# Antibody swaps against an archaeal PIN domain

The binder, an antibody Fv, covers a patch of helices and loops on an archaeal PIN domain-containing protein, where acidic side chains surround a few nonpolar ones. All structures and binding changes here are computational predictions rather than experimental observations.

Target sequence: MPAVDTEALFAFNPKDSKHEQVIELLKRQSDVIAPDTALLEFQIVVRNRRRKATEVRKAMLALREALARYEVKEASTLTSSVLVHQCELEEEYELSYFDSLVAASALALDQKIISDDEAFDRIPDLERVPLSKS

Starting design: VH: QVQLQQSGAELMKPGASVKISCKATGYTPTMGVIEWVKQRPGHGLEWIGEIKADNGNTHYNEKFKGKATFTADKSSNTAYMQLSSLTSEDSAVYYCARFVSLPGDRMYYWGQGTSVTVSS VL: DIKMTQSPSSMYASLGERVTITCKASQDIKEILNWFQQKPGKSPKTLIYRASTLVDGVPSRFSGSGSGQDYSLTISSLEYEDMGIYYCLQRKEKPLTFGSGTKLEIK

The predicted pose of the binder on its target:
């Protein structure tokens, strides 16, 4: 049950430059999960771009519809245990706050993350599945 | 509940090469990073380096560059360390180890050790 | 490379005594330090991770403390089964480095 990061969530939009890549990946990967920590960061990014909660709500509804269309399930991972682990990952592997938070979610799930961010490779127990073919 | 099983003891001649295996068994969703450690009698523990099994990335302690080479076979859950150009200074017990860092588990799992003896 | 200075190198103590072993790092390691116990002919066993967190199944008489460059392992009341060699390990940066070890013997 590999977890998507926030960049991958944005790629569900057909206008995103990585849309084709994420759709192709969903053909190869079963049981893809959207963790609550990635969903939180998605909303924070959208809030930074828009002025009104009503516009943010429209974006969240569009994401929810895309998750349903592509059969991506959501998972609750945000616990005090995951938050403690996030702090450790941030310090030990020099990750950003949200990268370490999403990584801690993935480590609590299946230890796999769908992302093109090579920073995740620093985490020993995390396997990165790139969106980009090489 | 990770278990690491290492290959058996080796008696080697100077100048030869030896390859030590470390097989991960038990519940292991990933192999993670396998670390290699040298222990000579009276000299404590020395970190040789590591390999991340899923992508093959390695990191060597500079002291062991050219001496040790790491590989991993993800399909068999086995990591390997090759020691080349053996000398008497390479006589030691060699451990593989894995540091697990998950929300519910933070500890090192150690193999049983492999004794390498280099004699003329 | 981060040097770990461990002391003492060996010690004798009596059953029930409080024992303290120290490790000093050559630079700030931000509490990214583990403690191990090794008995003769056996692999090391993890006691403590991140300086102070006791691994499940390790007796509560073991504790770790410290920050920055200075760390310690304490056994509050020594038991016969605690004999062995103790090592610290820093994981702040590569190469990972161990302390030189402390041999603990019971009189």
């Amino acid at each position: 049950m590999p977890a998507v990061d926030t960049e991958a969530l944005f790629a569900f939009n057909p206008k995103d430059s990585k849309h084709e890549q994420v759709i192709e990946l969903l053909k190869r990967q079963s049981d893809v999960i959207a963790p609550d920590t990635a969903l939180l960061e998605f909303q924070i990014v959208v809030r930074n771009r828009r002025r009104k909660a009503t516009e943010v709500r429209k974006a969240m509804l569009a994401l929810r519809e895309a998750l349903a269309r592509y059969e991506v399930k959501e998972a609750s991972t945000l616990t005090s245990s995951v938050l403690v682990h996030q702090c450790e990952l941030e310090e030990e592997y020099e990750l950003s706050y949200f990268d370490s938070l999403v990584a801690a979610s993935a480590l609590a799930l299946d230890q796999k993350i769908i992302s093109d961010d090579e920073a995740f490779d620093r985490i020993p127990d995390l396997e990165r599945v790139p969106l980009s073919k090489s | 509940q990770v278990q690491l099983q290492q290959s058996g003891a080796e008696l080697m001649k100077p100048g030869a090469s030896v390859k030590i295996s470390c097989k991960a068994t038990g519940y292991t969703p990933t192999m993670g990073v396998i670390e290699w450690v040298k222990q000579r009698p009276g000299h404590g523990l020395e970190w040789i380096g590591e390999i991340k099994a899923d992508n093959g990335n390695t990191h060597y302690n500079e002291k062991f560059k050219g001496k040790a080479t790491f590989t991993a076979d993800k399909s068999s859950n086995t990591a390997y360390m090759q020691l080349s150009s053996l000398t008497s200074e390479d006589s030691a017990v060699y451990y593989c180890a894995r540091f697990v860092s998950l929300p519910g588990d933070r500890m090192y799992y150690w193999g049983q050790g492999t004794s390498v003896t280099v004699s003329s | 490379d981060i040097k770990m200075t461990q002391s003492p190198s060996s010690m004798y103590a009596s059953l029930g005594e409080r024992v303290t072993i120290t490790c000093k790092a050559s630079q700030d390691i931000k509490e990214i330090l583990n403690w191990f116990q090794q008995k003769p002919g056996k692999s090391p066993k993890t006691l403590i991770y991140r300086a102070s967190t006791l691994v499940d199944g390790v007796p509560s008489r073991f504790s770790g403390s410290g920050s920055g460059q200075d760390y310690s392992l304490t056994i509050s009341s020594l038991e016969y089964e605690d004999m062995g060699i103790y090592y610290c390990l820093q994981r702040k940066e590569k190469p990972l480095t161990f302390g030189s070890g402390t041999k603990l013997e019971i009189k």

Numbering is sequential along each chain, not by an antibody scheme. Residues marked heavy-chain or light-chain belong to the binder.

## Variant 1

Heavy-chain p.Val33Ile enlarges a CDR-H1 residue resting on target Pro124, while heavy-chain p.Arg106Gly removes a CDR-H3 side chain that lies against target His85 and salt-bridges Glu88. Predicted affinity decreases sharply, with no reliable pose. The lost charge pair may contribute, but the swaps cannot be separated.

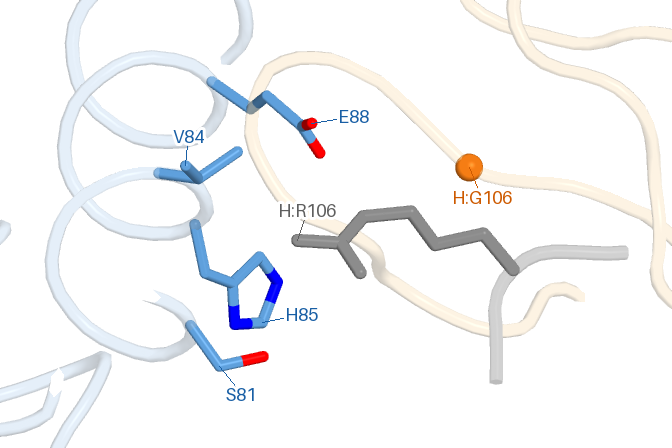
Heavy-chain p.Arg106Gly overlaid on the starting pose near target His85 and Glu88, with the old side chain gray, the new residue orange and target residues blue. Only one of the repeated predictions is pictured each time, with dashes for its possible hydrogen bonds; the description keeps to bonds found in a majority of the models.

## Variant 2

This variant combines heavy-chain p.Val33Leu, p.Lys52Ile and p.Val100Lys. Val33 meets target Pro124, Val100 grazes Asp125, and Lys52, in CDR-H2, contacts Asp121 and hydrogen-bonds to the backbone of Ile123, Pro124 and Leu126. Predicted affinity decreases greatly, and placement is uncertain. Isoleucine cannot make lysine's side-chain hydrogen bonds, which is one plausible cause.

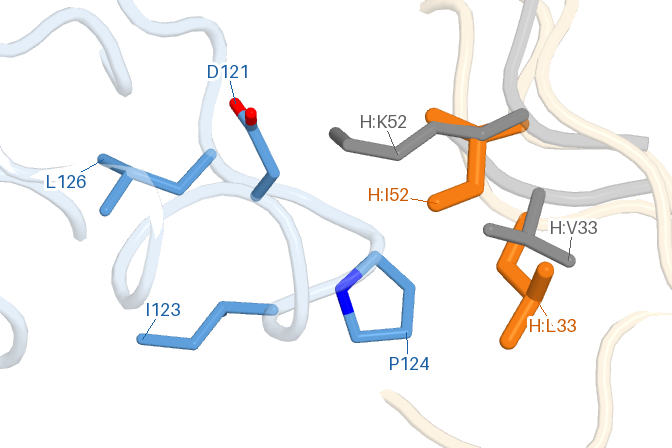
Heavy-chain p.Lys52Ile and p.Val33Leu overlaid on the starting pose beside target Asp121, Ile123, Pro124 and Leu126.

## Variant 3

Heavy-chain p.Val33Ala shrinks the side chain on target Pro124, and heavy-chain p.Val100Leu lengthens the one brushing Asp125. A large decrease in predicted affinity follows, without a dependable pose. These modest contacts do not explain so large an effect.

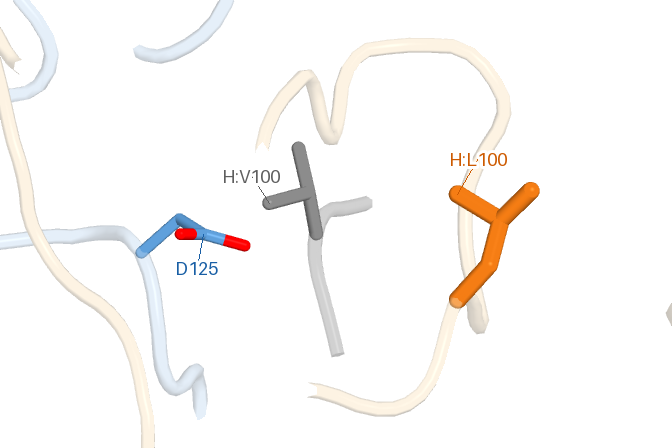
Heavy-chain p.Val100Leu overlaid on the starting pose near target Asp125.

## Variant 4

Heavy-chain p.Ser101Asn and p.Arg106Ser both alter CDR-H3. Ser101 hydrogen-bonds through its backbone to target His85 and Asp125 and through its hydroxyl to His85; Arg106 pairs with Glu88. Predicted affinity decreases steeply, and the complex is poorly defined. Disturbing two neighbouring polar contacts together may be responsible.

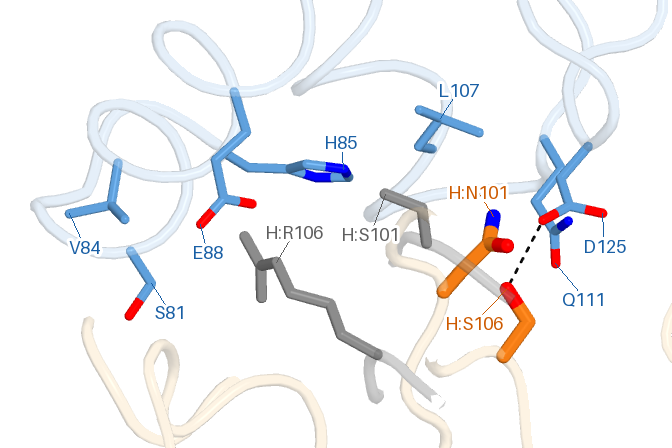
Heavy-chain p.Ser101Asn and p.Arg106Ser with target His85, Glu88 and Asp125.

## Variant 5

Heavy-chain p.Val33Pro changes the contact with target Pro124, and heavy-chain p.Asp54Ile replaces a CDR-H2 acid lying against Glu127. Predicted affinity decreases by a wide margin, and no trustworthy pose emerges. Proline may distort the binder's backbone, outweighing any relief from separating two acids.

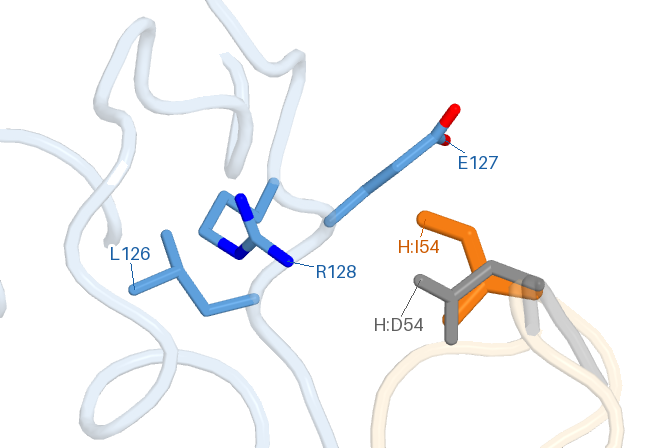
Heavy-chain p.Asp54Ile overlaid on the starting pose near target Leu126, Glu127 and Arg128.

## Variant 6

Heavy-chain p.Thr30Tyr replaces a CDR-H1 hydrogen-bond partner of target Gln111, and heavy-chain p.Pro103Arg replaces a CDR-H3 residue nestled against Ala108. Predicted affinity decreases greatly, leaving the binding position unresolved. Both new side chains are bulky, and arginine may bring charge to a spot better suited to nonpolar contact.

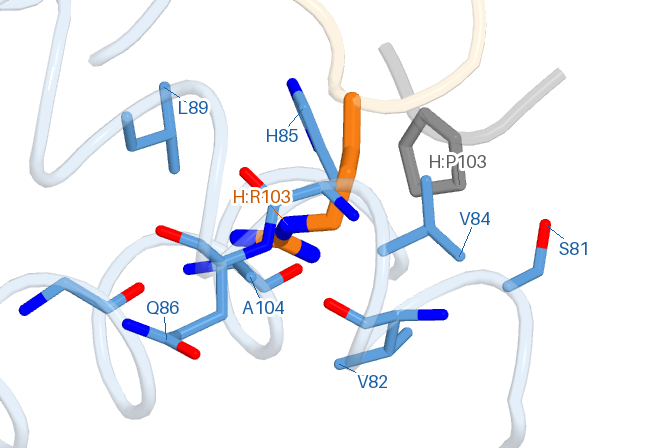
Heavy-chain p.Pro103Arg overlaid on the starting pose near target Ser81, Val82 and His85.

## Variant 7

Heavy-chain p.Gly32Glu adds an acid where glycine skims target Pro124 and Asp125, while heavy-chain p.Ser101Ile removes the hydroxyl bonded to His85. The decrease in predicted affinity is large, with no convincing pose. Repulsion from target Asp125 or a nonpolar group in polar surroundings could each contribute.

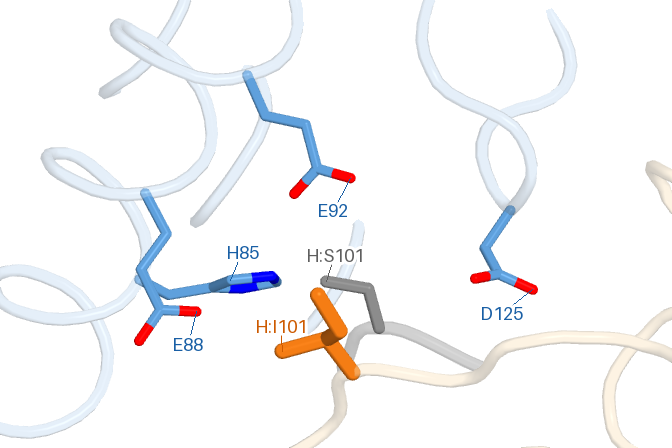
Heavy-chain p.Ser101Ile overlaid on the starting pose near target His85, Glu88, Glu92 and Asp125.

## Variant 8

Heavy-chain p.Ser101Arg, at the contact with target His85 and Asp125, accompanies light-chain p.Tyr49His and p.Arg50Lys. Framework Tyr49 grazes target Glu88; Arg50, in CDR-L2, rests on Glu88 and salt-bridges Glu92. Predicted affinity decreases sharply, and the pose is unreliable. Added positive charge seems insufficient on this acidic surface, perhaps because fit also matters.

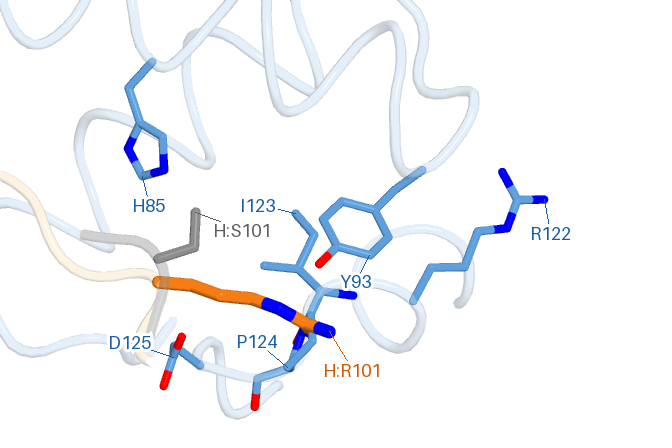
Heavy-chain p.Ser101Arg overlaid on the starting pose near target His85, Tyr93 and Asp125.

## Variant 9

Heavy-chain p.Pro103Thr alters the contact with target Ala108, and light-chain p.Ile32Lys replaces a CDR-L1 residue lying across Glu91 and Glu92. Predicted affinity decreases heavily, with no settled placement. Although lysine could pair with those acids, both swaps give up nonpolar surface, which may cost more.

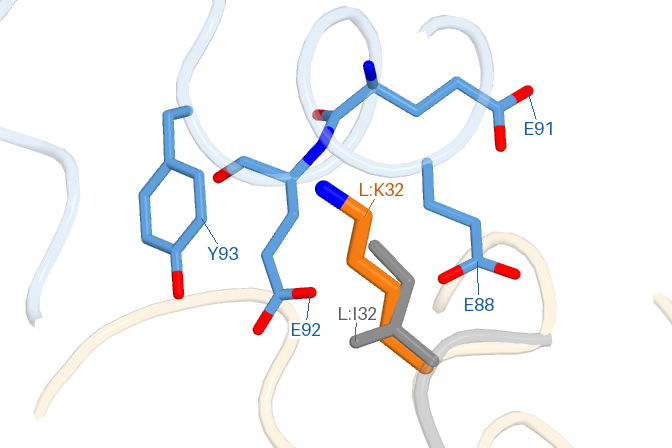
Light-chain p.Ile32Lys overlaid on the starting pose near target Glu88, Glu91, Glu92 and Tyr93.

## Variant 10

Heavy-chain p.Arg98Phe replaces the CDR-H3 salt-bridge partner of target Asp125, and heavy-chain p.Ser101Ala deletes the hydroxyl that meets His85. Again predicted affinity decreases greatly, and the pose is doubtful. Neither new side chain can hydrogen-bond, probably leaving both target groups less well satisfied. The starting design remains the running best.

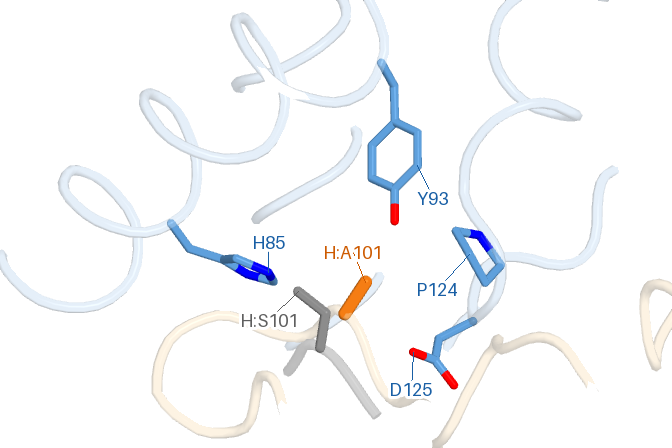
Heavy-chain p.Ser101Ala overlaid on the starting pose near target His85, Tyr93, Pro124 and Asp125.

## Variant 11

Heavy-chain p.Pro29Lys and p.Val33Met change CDR-H1 residues that rest on target Gln111 and Pro124, respectively. Predicted affinity increases, and both swaps enter the running best.

Heavy-chain Lys29 keeps the Gln111 contact, salt-bridges target Asp110 and hydrogen-bonds to the Leu109 backbone. Heavy-chain Met33 stays on Pro124, while heavy-chain Lys52 trades its hydrogen bond to that proline for packing. The new charge pair and methionine's flexible, unbranched shape may both help; neither is tested alone.

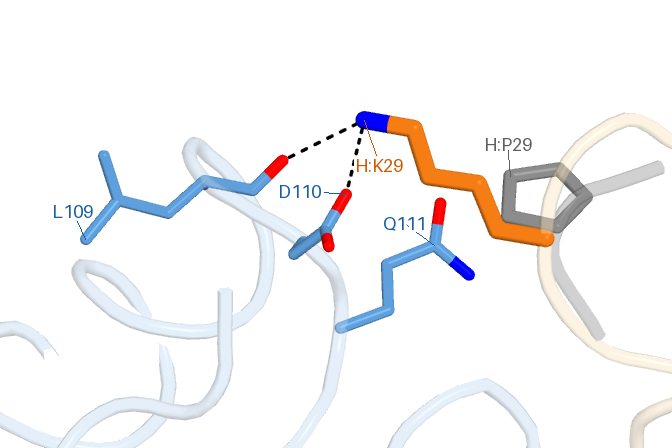
Heavy-chain p.Pro29Lys with target Leu109, Asp110 and Gln111.

## Variant 12

The swaps are heavy-chain p.Met31Phe, p.Ser101His and p.Pro103Ile. In the running best, Met31 has no steady target contact, Ser101 bonds to target His85 and Asp125, and Pro103 touches His85, Leu107 and Ala108. Predicted affinity increases greatly, so all three are carried forward.

Heavy-chain His101 preserves both backbone hydrogen bonds, and its ring packs against and hydrogen-bonds to target Glu88 and Tyr93. Heavy-chain Ile103 settles on target Ser81, Val82 and His85, whereas heavy-chain Phe31 makes no lasting contact. Hydrogen bonds also form from heavy-chain Thr30 to the target Asp125 backbone and from light-chain Tyr49 to Glu88. A polar ring and a branched nonpolar side chain probably fit this helical face more fully, though the credit cannot be divided.

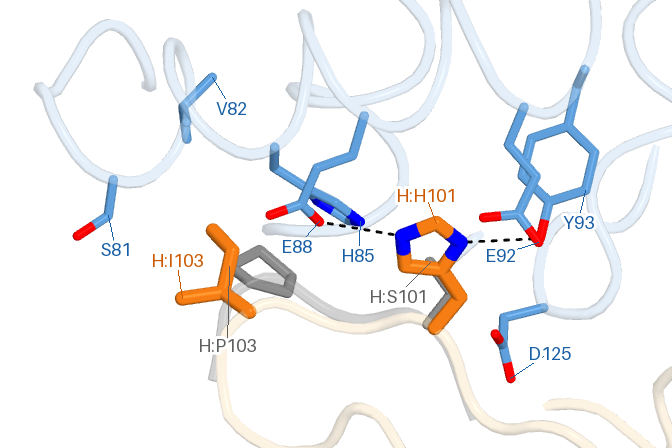
Heavy-chain p.Ser101His and p.Pro103Ile with target Ser81, Val82, His85, Glu88 and Tyr93.

## Variant 13

Heavy-chain p.Ala53Gly trims a CDR-H2 residue without steady target contact, and heavy-chain p.Arg106Asn replaces the arginine salt-bridged to target Glu88. Predicted affinity increases, and the running best takes both swaps.

Heavy-chain Asn106 only brushes Glu88, light-chain Tyr49 loses its contacts there, and heavy-chain Lys29 stops packing on target Asp110. Heavy-chain Lys52 gains packing on target Asp121. These contacts do not readily explain the gain. The salt bridge is evidently dispensable here, perhaps because heavy-chain His101 now engages Glu88, unlike in variants 1 and 4.

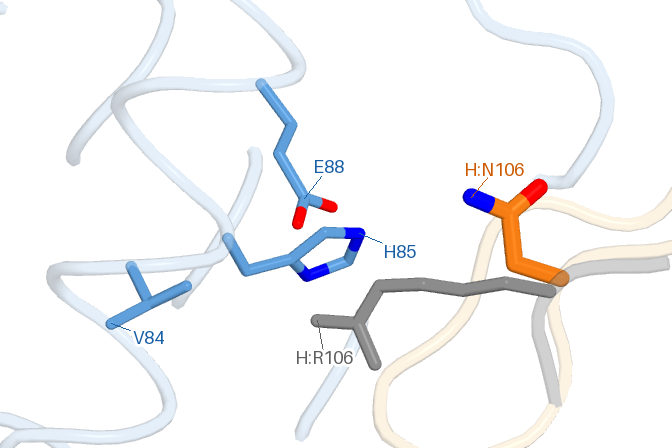
Heavy-chain p.Arg106Asn with target Val84, His85 and Glu88.

## Variant 14

Heavy-chain p.His101Thr replaces the ring bonded to target Glu88 and Tyr93, and heavy-chain p.Ile103Leu reshapes the side chain on Ser81, Val82 and His85. Predicted affinity decreases sharply, and neither swap is kept.

Heavy-chain Thr101 retains the backbone bonds, packs on target Tyr93 and Pro124 and adds hydrogen bonds to Asp125, but no longer bonds to Glu88 or Tyr93. Heavy-chain Leu103 loses target Val82. These losses apparently outweigh the additions, including a bond from heavy-chain Thr30 to target Gln111.

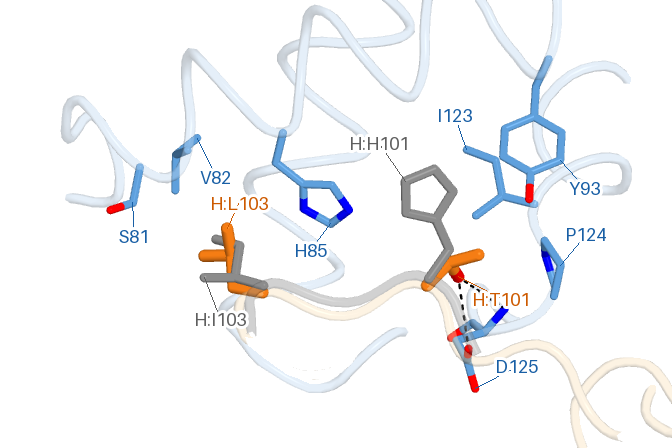
Heavy-chain p.His101Thr and p.Ile103Leu with target Ser81, Val82, His85, Tyr93 and Asp125.

## Variant 15

Heavy-chain p.Asn57His changes a CDR-H2 residue grazing target Asp121, and heavy-chain p.Arg98Glu reverses the charge paired with Asp125. The result is a large decrease in predicted affinity, without a credible pose. Repulsion replacing a salt bridge is the likeliest cause, consistent with variant 10, which also loses this arginine.

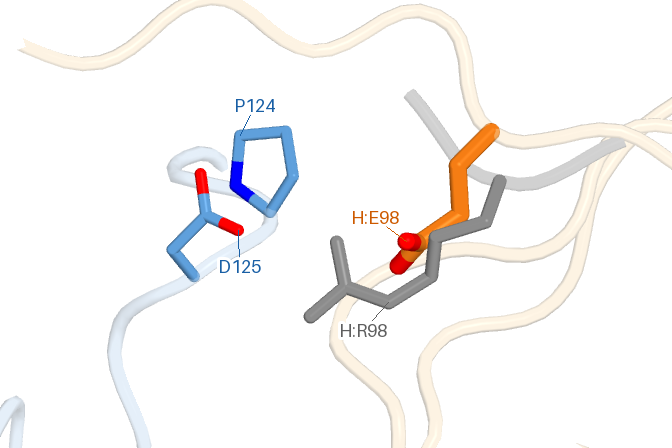
Heavy-chain p.Arg98Glu overlaid on the running best's pose near target Pro124 and Asp125.

## What the target favors

Variant 13 is the best overall, with a confidently modelled interface and far higher predicted affinity than the start. It carries heavy-chain p.Pro29Lys, p.Met31Phe, p.Val33Met, p.Ala53Gly, p.Ser101His, p.Pro103Ile and p.Arg106Asn.

Final design: VH: QVQLQQSGAELMKPGASVKISCKATGYTKTFGMIEWVKQRPGHGLEWIGEIKGDNGNTHYNEKFKGKATFTADKSSNTAYMQLSSLTSEDSAVYYCARFVHLIGDNMYYWGQGTSVTVSS VL: DIKMTQSPSSMYASLGERVTITCKASQDIKEILNWFQQKPGKSPKTLIYRASTLVDGVPSRFSGSGSGQDYSLTISSLEYEDMGIYYCLQRKEKPLTFGSGTKLEIK

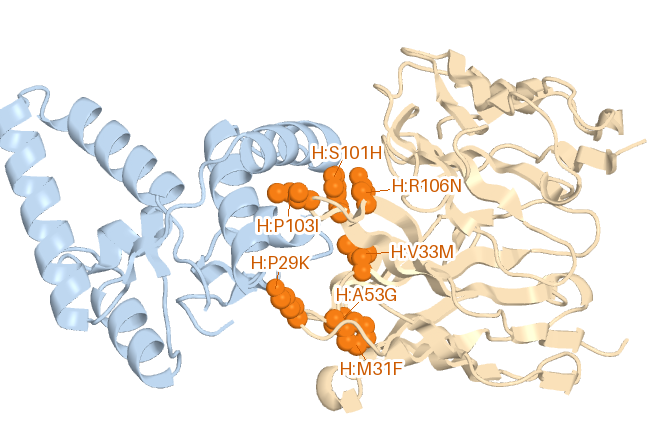
The final complex, with the target pale blue, the binder pale orange and side chains that differ from the start as orange spheres.

The predictions favor basic side chains placed against particular target acids: heavy-chain Arg98 at Asp125, heavy-chain Lys74 at Glu127, light-chain Lys30 at Glu91, and light-chain Arg50 and Arg91 at Glu92. Heavy-chain Lys52 supplies hydrogen bonds to the target backbone at Asp121, Ile123 and Leu126.

At the centre, they favor a hydrogen-bonding ring, heavy-chain His101, reaching target Glu88 and Tyr93. Nonpolar contact comes from heavy-chain Ile103 on target Val82, Leu102 on target Leu107 and Met33 on target Pro124, with the stem of heavy-chain Lys29 resting on target Gln111.

Since every variant combines swaps, each preference is an inference. The predictions disfavor losing heavy-chain Arg98 or Lys52, placing acids near target Asp125, putting nonpolar side chains at heavy-chain 101 or polar ones at 103, and adding positive charge without regard to fit.